A tyrosine on a loop, beside a methionine and flanked by helices, marks this site on a histidine kinase from Gammaproteobacteria.

Target: MNQPLPQRPENTDGPAVVDSPLTDAECQARKAEFLAMLSHELRTPLSVIKLYVEAIQDGMYDNQDLAFARLDAKFQEFEHLMDELLQRGKE

Starting nanobody: QVQLQESGGGLVQAGGSLRLSCAASGSGISIVTMDWDRQAPGKQRELVATIIGDRYIQYADSVKGRFTISRDNAKNTVYLQMNSLKPEDTAVYYCNAEIEDSSGGLDDYWGQGTQVTVSS

Every structure here, and every verdict on whether binding rises, falls or holds, is computed rather than measured. All substitutions are in the binder, and numbering is sequential along each chain, not by an antibody scheme.

## Design 1

Imagine the starting binder with only leucine 106 changed to valine. How would its affinity compare?

Prediction: Roughly unchanged. Neither version of this CDR3 residue gives a reliable binding pose, and the starting design stays.

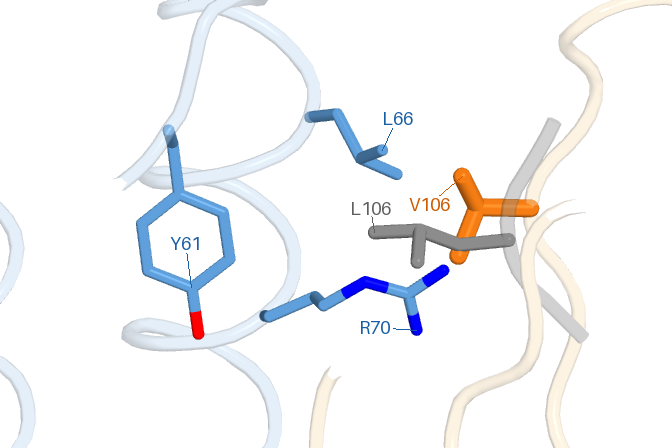
Leucine 106 (gray) to valine (orange), with target Tyr61, Leu66 and Arg70 (blue). Here and below, any dashes link polar atoms that lie close in one sampled model; a bond that most other predictions lack is treated as absent in the text.

## Design 2

Is complex formation favored by glutamine 58 to tyrosine with aspartate 107 to proline?

Prediction: It is about the same. With these CDR2 and CDR3 substitutions the binder still cannot be placed with confidence, so neither is kept.

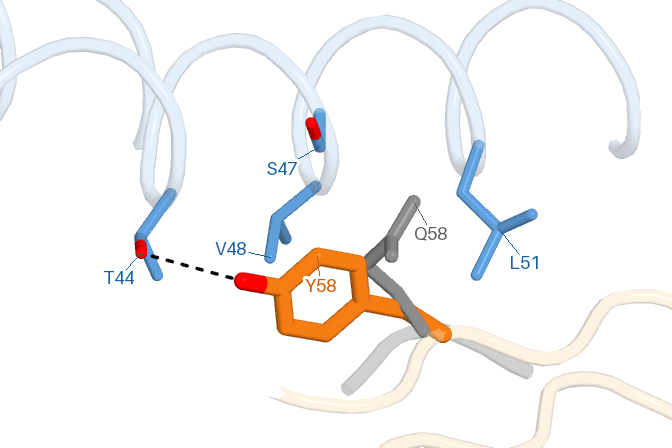
Glutamine 58 to tyrosine, with target Thr44, Ser47, Val48 and Leu51.

## Design 3

Does glycine 53 to phenylalanine compromise binding?

Prediction: No, it is a large improvement. A credible pose appears, with the new CDR2 ring against target Ala55, Met60 and Tyr61. Covering this hydrophobic patch, which glycine has no side chain to reach, probably anchors the binder. This becomes the best design so far.

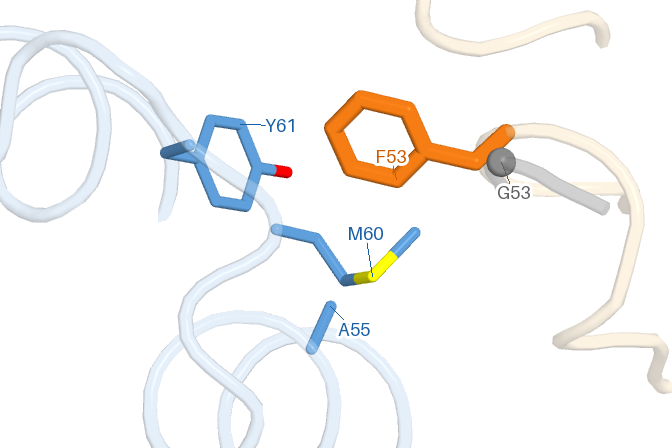
Glycine 53 to phenylalanine, with target Ala55, Met60 and Tyr61.

## Design 4

Does tyrosine 56 to leucine with glutamine 58 to asparagine help or hurt?

Prediction: It hurts. In CDR2, Leu56 still meets target Leu51, Glu54 and Ala55, but loses Met60 and the hydrogen bond to Asp58. Asn58 keeps target Val48 but loses Ser47. Either shortened side chain could be responsible, and both are dropped.

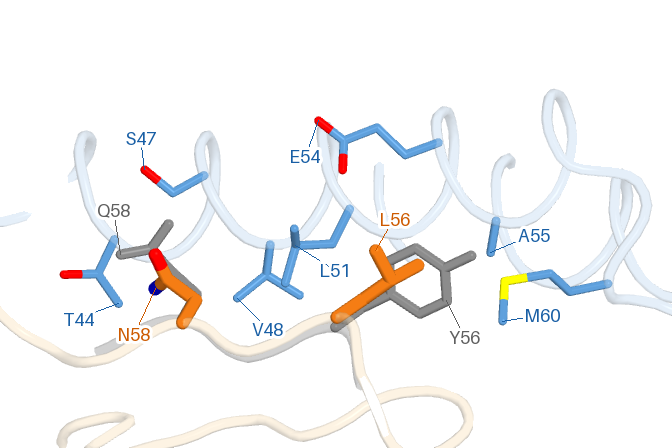
Tyrosine 56 to leucine and glutamine 58 to asparagine, with target residues including Val48, Leu51 and Met60.

## Design 5

Briefly, what do phenylalanine 53 to tryptophan and tyrosine 56 to asparagine do to binding?

Prediction: They impair it greatly. The pose becomes uncertain. Tryptophan may be too bulky for the hydrophobic patch, or asparagine too short to reach target Asp58. Neither is kept.

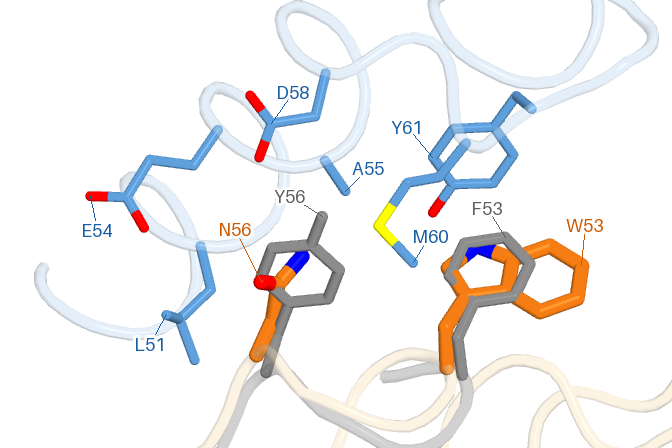
Phenylalanine 53 to tryptophan and tyrosine 56 to asparagine, with target residues including Asp58, Met60 and Tyr61.

## Design 6

Is binding up, down or flat after glutamine 58 to tyrosine and glutamate 100 to histidine?

Prediction: Up. Tyr58 retains target Ser47 and Val48 and adds packing and a hydrogen bond with Thr44. In CDR3, His100 grazes target Leu66, where glutamate had no stable partner. Binder Thr50 leaves target Val48, and binder Asp61 loses its salt bridge to target Arg43. Tyrosine's reach may pay off now that Phe53 supports a pose, but its effect is not isolated. Both carry forward.

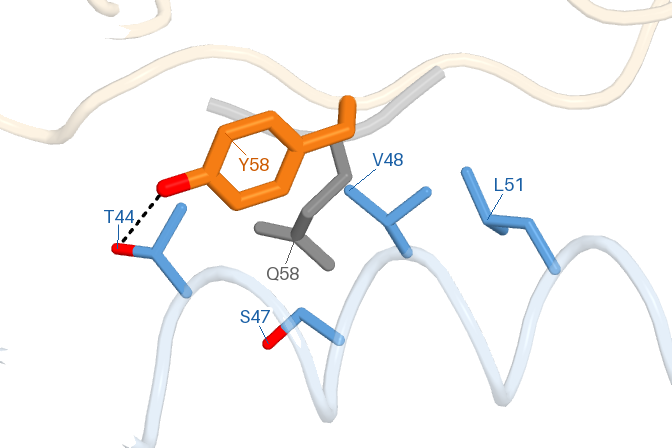
Glutamine 58 to tyrosine, with target Thr44, Ser47, Val48 and Leu51.

## Design 7

Imagine changing arginine 55 to serine and aspartate 108 to proline. How would affinity compare with the best design so far?

Prediction: Higher. In CDR2, Ser55 gives up arginine's contact with target Met60. In CDR3, Pro108 rests against target Arg70, replacing a salt bridge. Binder Asp35 now pairs with target Lys74, and binder Leu106 reaches target Tyr61. Proline may stiffen CDR3 in a useful shape. Both are kept.

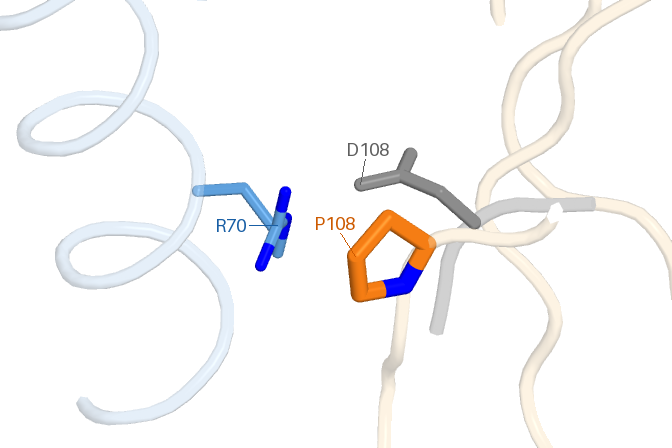
Aspartate 108 to proline, with target Arg70.

## Design 8

Is complex formation favored or disfavored by isoleucine 29 to valine with serine 55 to arginine?

Prediction: Neither. Position 29, in CDR1, stays off the target, while Arg55 regains target Met60 without evident benefit. This suggests that proline drove the previous gain. The best design so far stands.

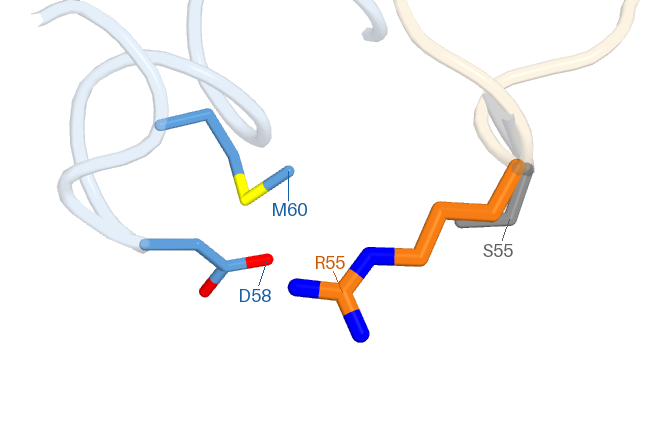
Serine 55 to arginine, with target Asp58 and Met60.

## Design 9

Does threonine 33 to isoleucine with leucine 106 to isoleucine compromise binding?

Prediction: Yes, severely. In CDR1, Thr33 only brushes target Tyr52 and Tyr61, whereas Ile33 presses on Tyr52. Ile106 keeps leucine's partners. Binder Glu98 stops packing against target Tyr52 and takes over target Lys74 from binder Asp35. Binder Pro108 leaves target Arg70, while binder Gln44 gains a hydrogen bond to target Arg88. Ile33 may crowd Glu98 aside, or Ile106's branching may distort CDR3. Both are discarded.

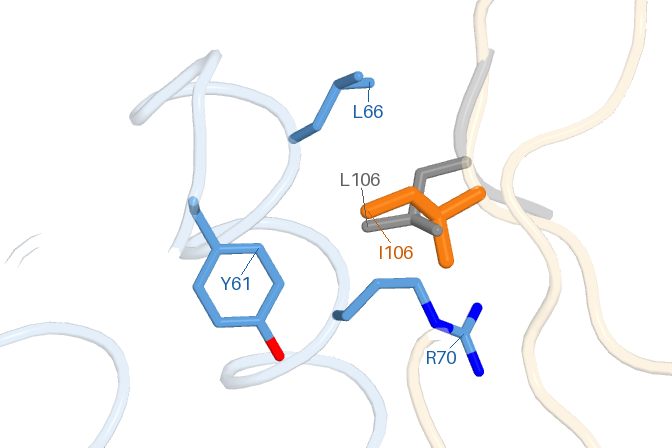
Leucine 106 to isoleucine, with target Tyr61, Leu66 and Arg70.

## Design 10

Does isoleucine 29 to valine with aspartate 35 to asparagine help or hurt?

Prediction: Neither. Val29 again has no lasting target contact. Removing the charge at CDR1 position 35 breaks the salt bridge to target Lys74, which therefore seems dispensable. Neither substitution is adopted.

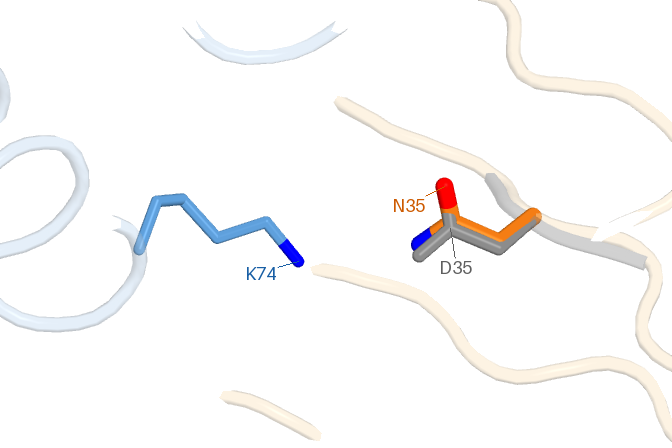
Aspartate 35 to asparagine, with target Lys74.

## Design 11

Briefly, what does methionine 34 to alanine do to binding?

Prediction: It impairs it greatly. Neither side chain engages the target, yet the pose shifts and binder Asp35 loses target Lys74. This CDR1 methionine usually points into a nanobody's core, so alanine may leave the binding loops poorly supported. Met34 stays.

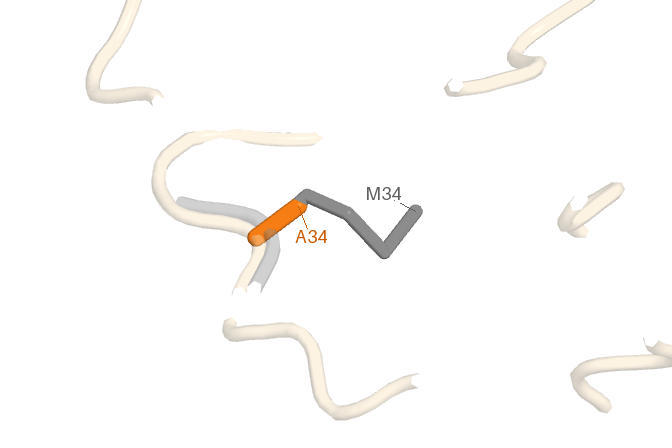
Methionine 34 to alanine, with the old binder laid onto the new pose.

## Design 12

Is binding up, down or flat after phenylalanine 53 to leucine and tyrosine 58 to phenylalanine?

Prediction: Far down. No dependable pose remains. Leucine offers less surface than a ring, and phenylalanine lacks the hydroxyl that presumably bonds to target Thr44. Either loss could matter, and both substitutions are rejected.

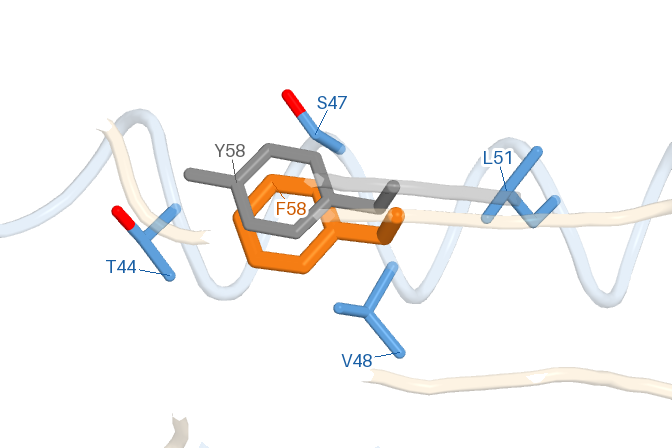
Tyrosine 58 to phenylalanine, with target Thr44, Ser47, Val48 and Leu51.

## Design 13

Imagine the best design so far with only phenylalanine 53 changed to glycine. How would its affinity compare?

Prediction: Much lower. Gly53 merely skims target Met60, leaving Ala55 and Tyr61. Binder Tyr58 also loses target Val48, and binder Pro108 loses target Arg70, so the ring appears to steady distant parts of the interface. Phe53 stays.

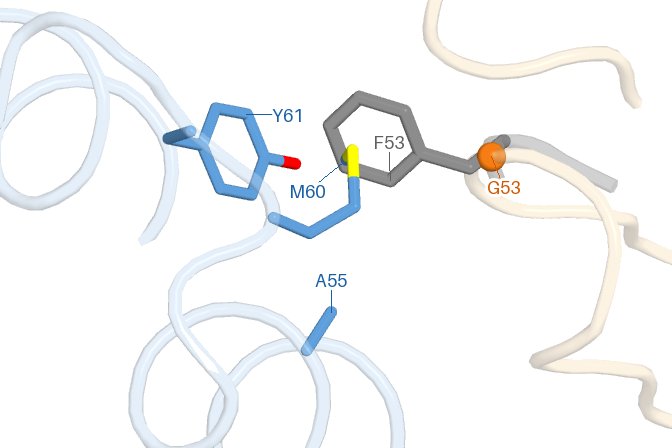
Phenylalanine 53 to glycine, with target Ala55, Met60 and Tyr61.

## Design 14

Is complex formation favored or disfavored by isoleucine 29 to valine alone?

Prediction: Neither. Position 29 has no persistent target partner, so trimming it seems harmless. A hydrogen bond appears between binder Gln44 and target Arg88 without a clear gain, and Ile29 remains.

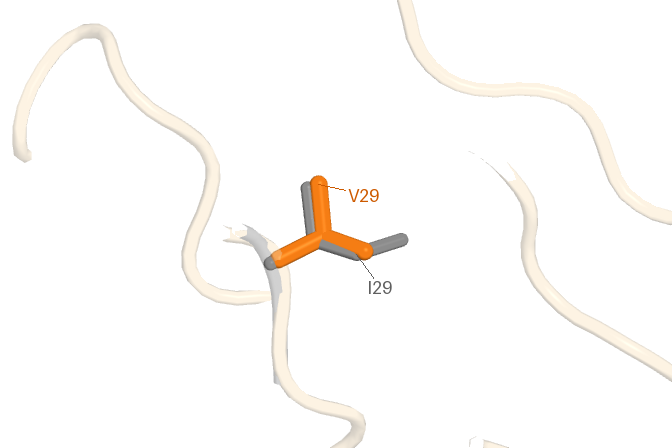
Isoleucine 29 to valine, with no target residue near enough to draw.

## Design 15

Does leucine 106 to glycine compromise binding?

Prediction: Yes, heavily. Leucine nestles among target Tyr61, Leu66 and Arg70, whereas glycine hardly reaches Leu66. Binder Glu98 loses its hydrogen bond and packing with target Tyr52, and the salt bridge to target Lys74 breaks. New contacts from binder Thr33 and His100, to target Tyr52 and Tyr61 respectively, do not compensate. Lost hydrophobic bulk and a looser CDR3 are plausible causes. Leu106 stays.

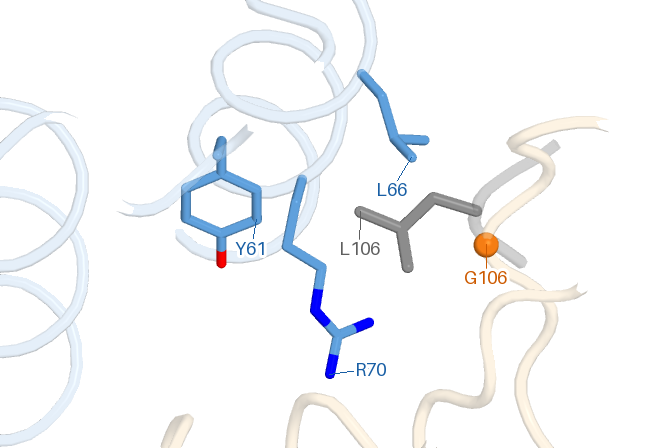
Leucine 106 to glycine, with target Tyr61, Leu66 and Arg70.

## Design 16

Does phenylalanine 53 to glycine with proline 108 to aspartate help or hurt?

Prediction: It hurts greatly. Asp108 restores the salt bridge to target Arg70, but Gly53 keeps only a faint touch on target Met60. Binder Asp35 loses target Lys74, and binder Leu106 loses target Leu66. The recovered charge pair apparently cannot replace the ring, and neither substitution is kept.

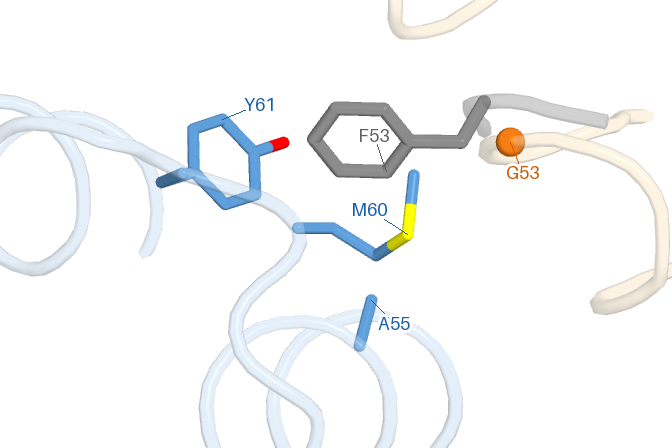
Phenylalanine 53 to glycine, with target Ala55, Met60 and Tyr61.

## Design 17

Briefly, what do isoleucine 52 to valine and glutamate 98 to threonine do to binding?

Prediction: They impair it severely. In CDR2, Ile52 lies against target Leu51 and Tyr52. In CDR3, Glu98 hydrogen-bonds to target Tyr52 and forms a salt bridge with Arg70. The shorter replacements give no trustworthy pose, perhaps because the grip around Tyr52 loosens. Their effects cannot be separated, and both are dropped.

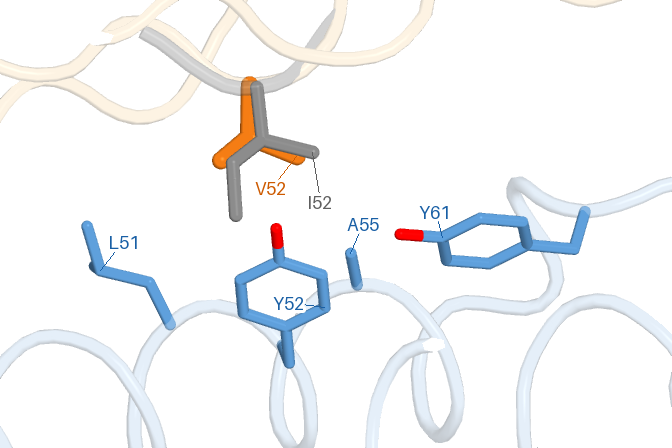
Isoleucine 52 to valine, laid onto the earlier pose, with target Leu51, Tyr52, Ala55 and Tyr61.

## What does this target want from a binder?

Design 7 is the best overall, with a confidently modelled interface and far better predicted binding than the start. It carries Phe53, Ser55, Tyr58, His100 and Pro108.

Final design: QVQLQESGGGLVQAGGSLRLSCAASGSGISIVTMDWDRQAPGKQRELVATIIFDSYIYYADSVKGRFTISRDNAKNTVYLQMNSLKPEDTAVYYCNAEIHDSSGGLDPYWGQGTQVTVSS

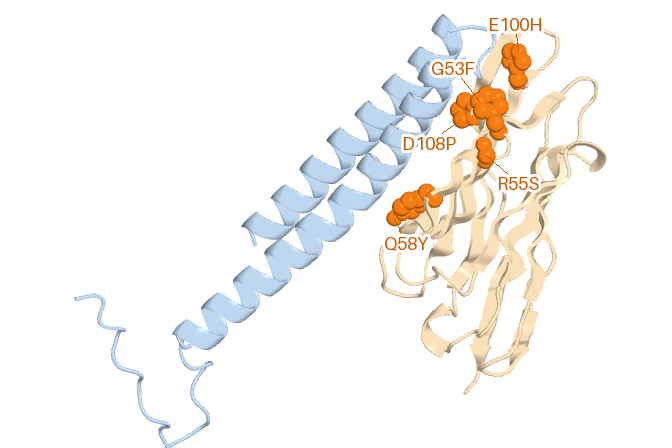
The final complex, with the target pale blue, the binder pale orange and side chains that differ from the start as orange spheres.

The predictions most clearly favor phenylalanine at binder position 53, covering target Ala55, Met60 and Tyr61, and leucine at 106, against target Tyr61, Leu66 and Arg70. They also favor keeping binder Met34, probably as internal support.

On the weaker evidence of paired substitutions, they favor tyrosines at 56 and 58, which lie along the target helix and hydrogen-bond to its Asp58 and Thr44. The same goes for binder Ile52, Glu98 and a small Thr33 around target Tyr52, and for Pro108 against target Arg70.

Binder positions 29, 35 and 55 tolerate the alternatives tried. The predictions argue against shrinking the hydrophobic anchors, hollowing out the core or relying on a salt bridge to replace lost packing.